# Stepwise editing of a minibinder against a GDSL-type esterase/lipase

The target was a GDSL-type esterase/lipase family protein from Bacillales.

Target sequence: MSETKENVEFLSIPMYKSRMSLFEVLPILKKGVVFVGDSLTQRNHWQEFFPAQTVLNRGIDSDRSLGVLSRLDHIVSLEPRKIFLMIGINDINDKRDIERIQKNYEAIILRIKSELPATELYIQSVLPVNNSVYNHPINNKDVKTLNMKLAELAERNTVKFIDIYPHVLKENELDEKYTVDGCHLSGQGYAAWIDFIKEYVNEIV

Starting binder sequence: VNREKLAAILEALYEGDRERARELASELPGATVRMNSDGSAEVEWEGKTYFADMADLFIVKAEAIRERRRLER

Predicted starting complex, target first:
């Protein structure tokens, strides 16, 4: 299918619909710290790591950059103090053109900056996978390439980029102690992620 | 003003409202709308191509906000 034709079939995936319907009925808790992403974000208990903060989990299993863009109205309605975004591994798994992923990120950044000028947006590098444990079509070279483009995009837009990727590697793959299936994180994997971002989450501005 | 018109054209194309898109395009000098057989669409304006997709629509909307703010100073 052509990369110029937008594929929105993910809107029909039951998990996406289920999570969006939940978000629609949740109370609006403004000025919180909002975590946005895919299954890595959805499956963590962020509030328990940050008990002094108002923390909102807006991860959706299997989500991709276009899915975040599609639900951005909801994120904006929360009027967040901080947004922590990690998205892109499922785009790569779907073999999306990296330039297209980058364009989706640019749209997200520009929209947040225009509608939420007081919000601090943190772009987190997409984490590596471990293919020696599992066989799937993700190549860490593509993840590294995306992260280089994201770092450049963040710098260009004066948005913070938190480069977690190199710190979770062993032999150029996601360290086996940090994963349970080569992609999803163990408890140790989440602890490592938290260690890199906690200063930014807890910073009083 | 002109980026607001561009955003409206892209939004109409994205929603599949071809008649409205053409009507709006007649109000933006130099705009050329192209509708492709695969259902995609684009606008050429001032030497740039804008696709009727969610990313370009939101980018142009953000640019329109900045344009309006500059004109109000």
């Amino acid at each position: 299918m052509s990369e110029t034709k937008e594929n929105v079939e993910f809107l029909s995936i039951p998990m996406y619909k289920s999570r969006m319907s939940l978000f629609e009925v949740l109370p609006i808790l403004k000025k919180g710290v909002v975590f946005v992403g895919d299954s890595l974000t959805q499956r963590n208990h962020w509030q328990e790591f940050f008990p002094a903060q108002t923390v909102l989990n807006r991860g959706i299993d299997s989500d991709r950059s276009l899915g975040v863009l599609s639900r951005l109205d909801h994120i904006v309605s929360l009027e967040p103090r901080k947004i922590f975004l990690m998205i892109g591994i499922n785009d790569i798994n779907d073999k999306r053109d990296i330039e297209r992923i980058q364009k989706n990120y640019e749209a997200i950044i520009l929209r947040i900056k225009s509608e939420l000028p007081a919000t601090e947006l943190y772009i987190q590098s997409v984490l590596p996978v471990n293919n020696s444990v599992y066989n799937h079509p993700i190549n860490n070279k593509d993840v590294k390439t995306l992260n280089m483009k994201l770092a450049e995009l963040a710098e260009r837009n004066t948005v913070k980029f938190i480069d977690i990727y190199p710190h979770v590697l062993k032999e150029n793959e996601l360290d086996e102690k940090y994963t349970v299936d080569g992609c999803h994180l163990s408890g140790q994997g989440y602890a490592a992620w938290i260690d890199f971002i906690k200063e930014y989450v807890n910073e009083i501005v | 003003v002109n980026r607001e018109k561009l955003a409206a054209i892209l939004e109409a194309l994205y929603e599949g409202d071809r008649e409205r898109a053409r009507e709006l395009a007649s109000e933006l000098p130099g705009a050329t709308v192209r509708m492709n057989s695969d259902g995609s669409a684009e606008v050429e304006w001032e030497g740039k191509t804008y696709f009727a997709d969610m990313a370009d629509l939101f980018i142009v909307k953000a640019e329109a906000i900045r344009e309006r703010r500059r004109l109000e100073r």

All structures and binding outcomes here were predicted computationally, not measured in an assay.

## Round 1: D53L

Binder Asp53, in a loop, formed a salt bridge with target Lys103 but lay against the like-charged target Glu6. Bearing D53L, the binder was predicted to bind more strongly, and this became the working design. Leu53 packed on target Thr4, Lys5 and Glu6, while binder Asp56 gained a salt bridge with target Arg100. Relief of charge repulsion may have contributed.

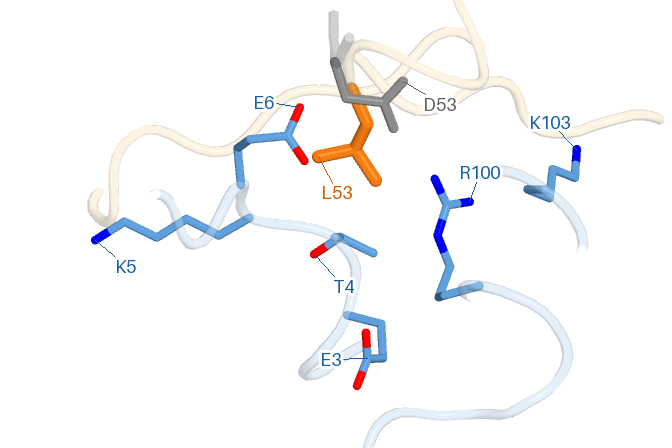
D53L near target Thr4, Lys5, Glu6 and Lys103, with the old side chain gray, the new one orange and target residues blue. Throughout, dashed lines are the polar contacts of just the one model drawn; the description keeps to bonds found in a majority of the models.

## Round 2: E42S and I59M

Binder Glu42, on strand 2, made no steady contact, whereas Ile59, on helix 3, packed on target Lys103, Glu106, Ala107 and Leu110. In the model, E42S with I59M left the binder far worse at binding, and both were discarded. No reliable pose emerged. Flexible methionine may have fitted less well than branched isoleucine, but the edits were not separated.

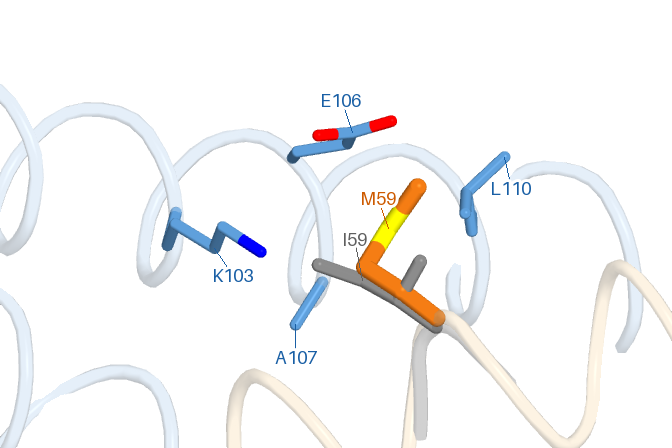
I59M overlaid on the earlier pose, with target Lys103, Glu106, Ala107 and Leu110.

## Round 3: F58T

Binder Phe58, on helix 3, rested on target Leu69 and Arg111. According to the model, F58T greatly diminished binding, so phenylalanine stayed. Thr58 touched target Ala107 and Arg111 but not Leu69, suggesting that the smaller side chain left this hydrophobic residue less well covered.

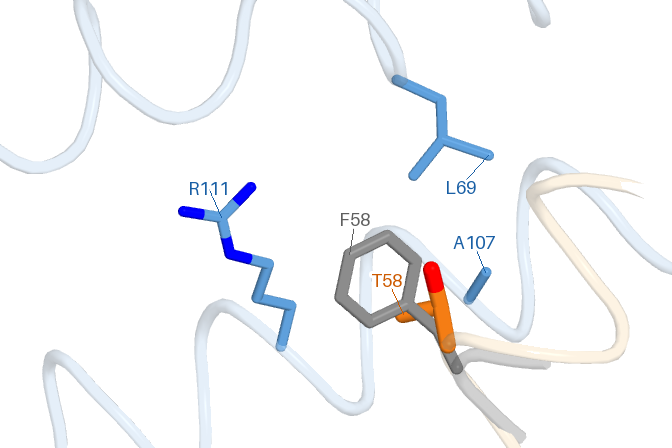
F58T with target Leu69, Ala107 and Arg111.

## Round 4: D38K and R66L

Binder Asp38, in a loop, made a backbone hydrogen bond to target Lys5, and Arg66, on helix 3, grazed target Leu110. Together, D38K and R66L neither clearly helped nor hurt predicted binding, and were not kept. The pose shifted: Lys38 had no steady partner, while binder Leu66, Ile65 and Arg69 engaged target Ser114. These gains may have offset contacts lost at target Thr4 and Lys5.

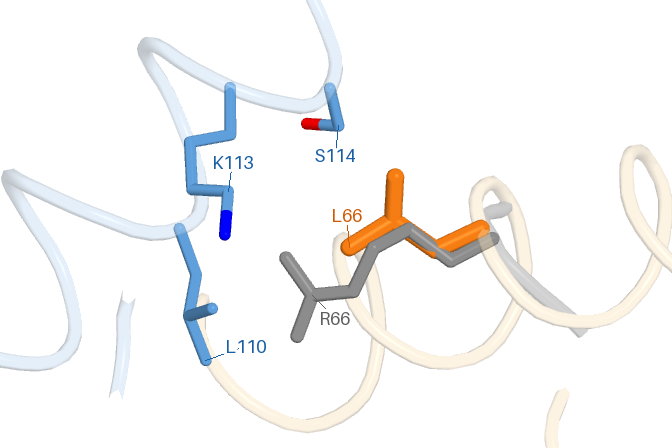
R66L in the new pose, with target Leu110, Lys113 and Ser114.

## Round 5: M54A

Binder Met54, on helix 3, packed on target Leu69 and Ser70 and hydrogen-bonded through its backbone to target Glu6. M54A severely compromised predicted affinity and was dropped. The model could not place the binder with confidence, probably because a methyl group was too small to replace methionine's hydrophobic packing.

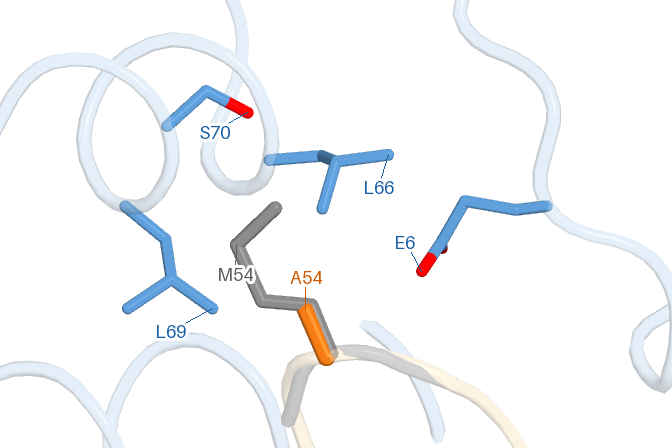
M54A overlaid on the earlier pose, with target Glu6, Leu66, Leu69 and Ser70.

## Round 6: M54P and A55V

Beside binder Met54, with its packing and backbone hydrogen bond, Ala55 lay against target Lys103 and Asn104. Bearing M54P and A55V, the binder was predicted to bind far less strongly, and the pair was rejected. Its pose was uncertain. Proline lacks a backbone NH and valine adds bulk, so either could have disturbed this patch.

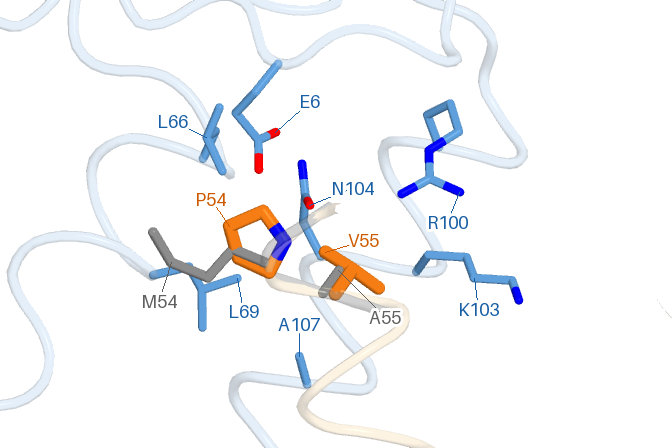
M54P and A55V overlaid on the earlier pose, with target Glu6, Leu69, Lys103 and Asn104.

## Round 7: R66M

Binder Arg66 made only glancing contact with target Leu110. In the model, R66M left the binder better at binding, and it entered the working design. Met66 only brushed target Leu110 and Ser114, but binder Arg69 gained a hydrogen bond to the Ser114 backbone and binder Met54 reached target Leu66. An uncharged side chain may have helped the helix settle, although similar contacts had brought no net gain in round 4.

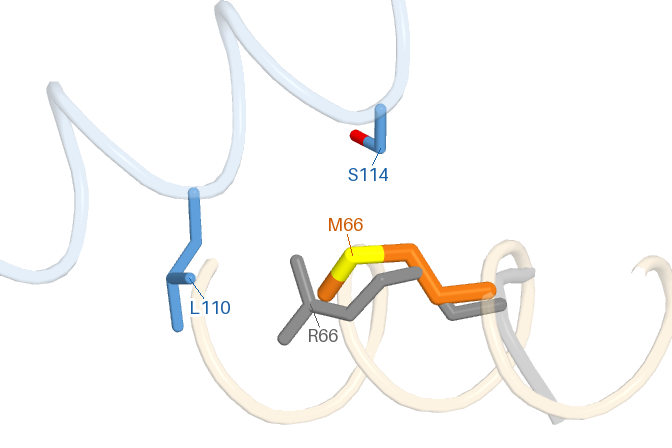
R66M in the new pose, with target Leu110 and Ser114.

## Round 8: D38G

Binder Asp38 now only skimmed target Lys5. The model indicated that D38G sharply diminished binding, so aspartate was retained. No dependable pose was found, which so marginal a contact did not explain. Since lysine had been tolerated here alongside R66L, added loop flexibility from glycine seemed likelier than loss of charge.

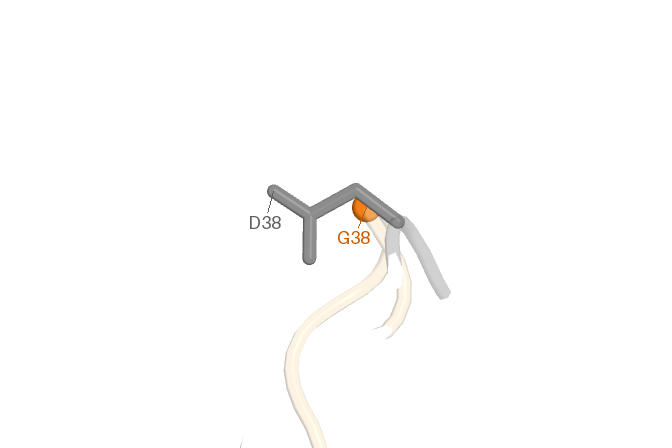
D38G overlaid on the earlier pose, with no target residue close enough to draw.

## Round 9: R69Q

Binder Arg69, on helix 3, hydrogen-bonded to the backbone of target Ser114. R69Q neither helped nor hurt predicted binding appreciably, and the working design kept arginine. Gln69 made only faint contact with Ser114, suggesting that this peripheral hydrogen bond contributed little.

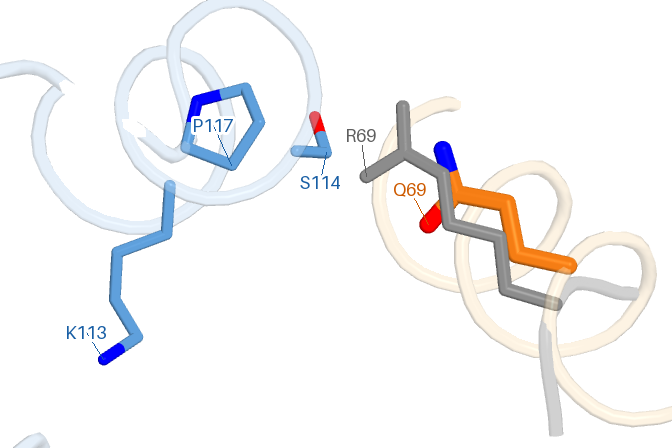
R69Q with target Lys113, Ser114 and Pro117.

## Round 10: L53D and M54L

Binder Leu53 packed on target Glu6, and Met54 contacted target Glu6, Leu66, Leu69 and Ser70. L53D with M54L boosted predicted affinity, and both were carried forward. The restored Asp53 again sat near Glu6 but formed salt bridges with target Arg100 and Lys103, while binder Asp56 switched from Arg100 to Lys103. Leu54 kept the backbone hydrogen bond and the packing on Leu69 and Ser70. Leucine may have seated the binder so that aspartate paired more favorably than before, though neither edit could be credited alone.

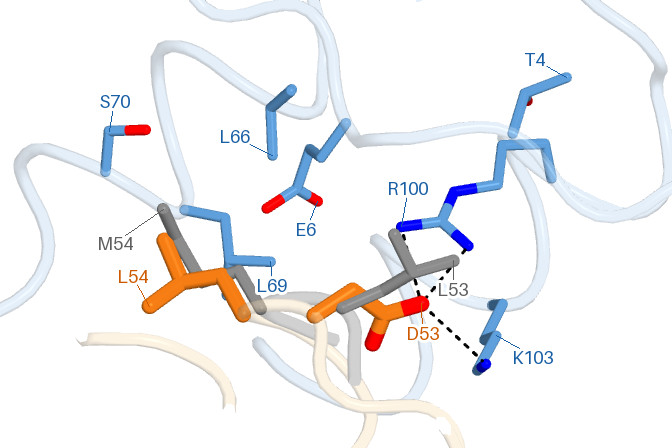
L53D and M54L with target Glu6, Leu69, Ser70, Arg100 and Lys103.

## Round 11: A55V

Binder Ala55 packed against target Lys103. Bearing A55V alone, the binder was predicted to bind much less strongly, and alanine stayed. Val55 still touched Lys103, but binder Asp53 lost its salt bridge to that lysine and binder Ile59 lost target Glu106. The branched side chain probably crowded a tight site.

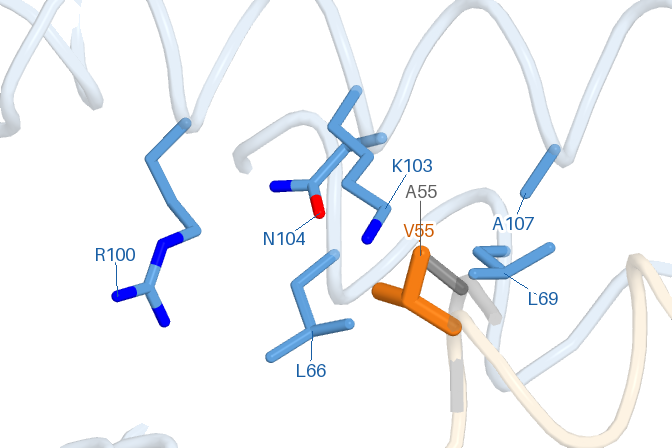
A55V with target Arg100, Lys103, Asn104 and Ala107.

## Round 12: G39E and L54P

Binder Gly39, on strand 2, lightly touched target Lys5, while Leu54 hydrogen-bonded to target Glu6 and packed on target Leu69 and Ser70. In the model, G39E with L54P left the binder far worse at binding, and neither was kept. As in round 6, no credible pose emerged. Proline plausibly disrupted the backbone hydrogen bond, but replacing glycine could also have strained the binder.

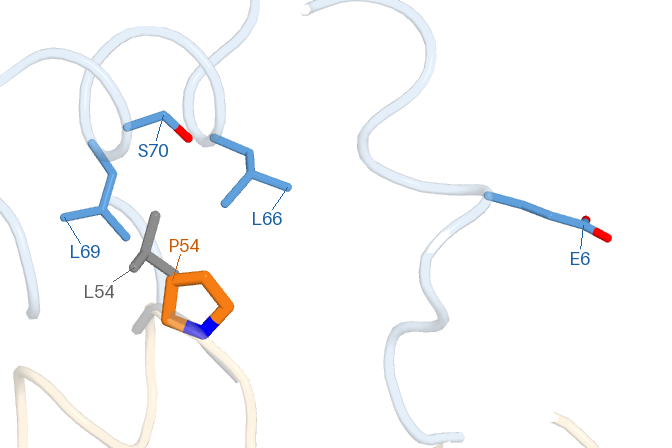
L54P with target Glu6, Leu66, Leu69 and Ser70.

## Round 13: A55S

Binder Ala55 presented its methyl group to target Lys103. By the model's account, A55S diminished binding, though less than valine had, and it was set aside. Ser55 kept that contact, but the salt bridge from binder Asp53 to Lys103 disappeared. Even a hydroxyl may have been too much for this close-packed site.

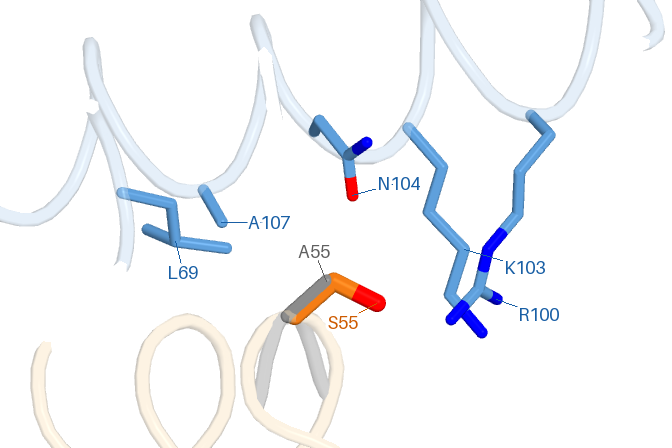
A55S with target Arg100, Lys103, Asn104 and Ala107.

## Round 14: F58T

Binder Phe58 still rested on target Leu69 and Arg111. Evaluated again in the current working design, F58T helped predicted binding and was adopted. Unlike in round 3, Thr58 reached target Leu69 as well as Ala107 and Arg111. The intervening edits at binder positions 53, 54 and 66 may have let the smaller residue fit closely. The gain came despite loss of the salt bridge between binder Asp53 and target Lys103, so that bridge alone was unlikely to explain the results at position 55.

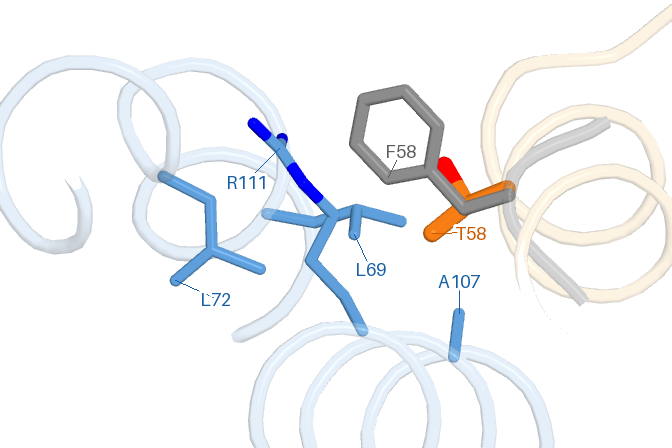
F58T with target Leu69, Leu72, Ala107 and Arg111.

## Round 15: I59W

Binder Ile59 spanned target Lys103, Glu106, Ala107 and Leu110. I59W heavily compromised predicted affinity and was discarded. Trp59 retained only Glu106 and Leu110, suggesting that its broad ring could not settle near Ala107. New contacts elsewhere, including the restored bridge from binder Asp53 to target Lys103, did not compensate.

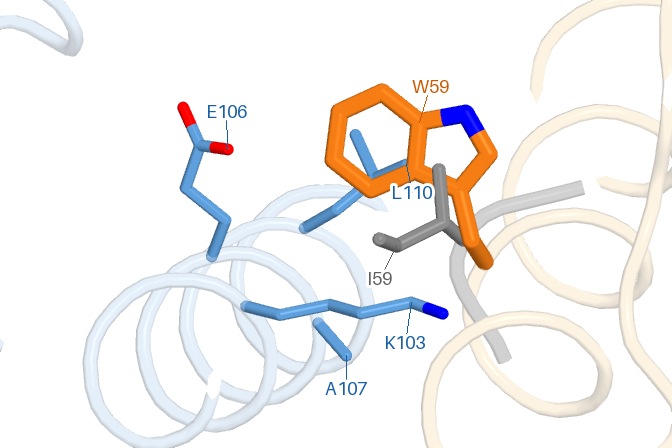
I59W with target Lys103, Glu106, Ala107 and Leu110.

## Round 16: Y14H

Binder Tyr14, on helix 1, was only just in contact with target Glu6. Bearing Y14H, the binder was predicted to bind about as strongly as before, and tyrosine was retained. His14 hydrogen-bonded to Glu6, but competition from water may have made this bond worth little.

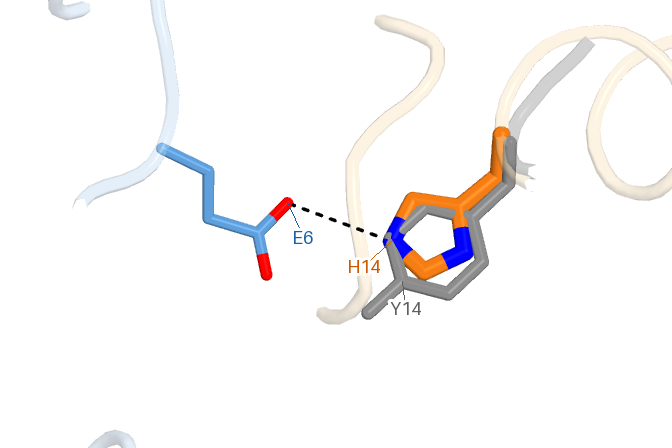
Y14H with target Glu6.

## The final design and what the target favored

The best design came from round 14 and differed from the start by M54L, F58T and R66M. It was predicted to bind far better, with a confidently modelled interface.

Final binder sequence: VNREKLAAILEALYEGDRERARELASELPGATVRMNSDGSAEVEWEGKTYFADLADLTIVKAEAIMERRRLER

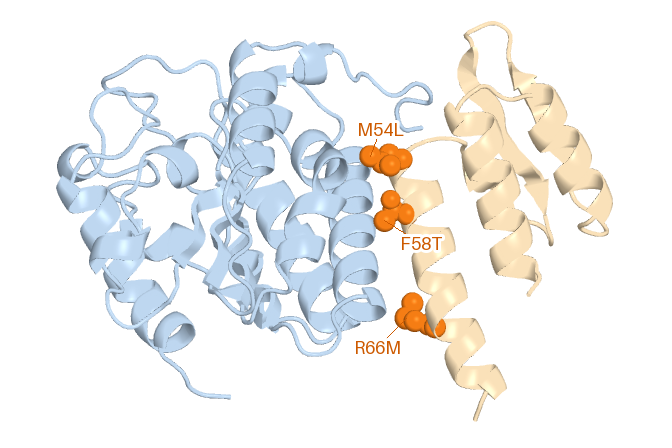
The final complex, with the target pale blue, the binder pale orange and side chains that differ from the start as orange spheres.

Binder helix 3 carried most of the interface. The predictions favored a sizeable hydrophobic residue at position 54, leucine or methionine, packing on target Leu66, Leu69 and Ser70 with its backbone bonded to target Glu6. They favored alanine at 55 against target Lys103, and isoleucine at 59 across target Ala107 and Leu110. At 58, threonine was preferred only in the later background, where it reached target Leu69.

Around this core, binder Asp53 and Asp56 paired with target Arg100 and Lys103, although leucine had been preferred at 53 in the starting background. Methionine was favored over arginine at 66, near target Ser114, while hydrogen bonds from binder positions 14 and 69 made little predicted difference.

The predictions argued against alanine at binder position 54, valine or serine at 55, tryptophan at 59 and glycine at 38. Proline at 54 and methionine at 59 also looked unfavorable, but were tested only alongside other edits.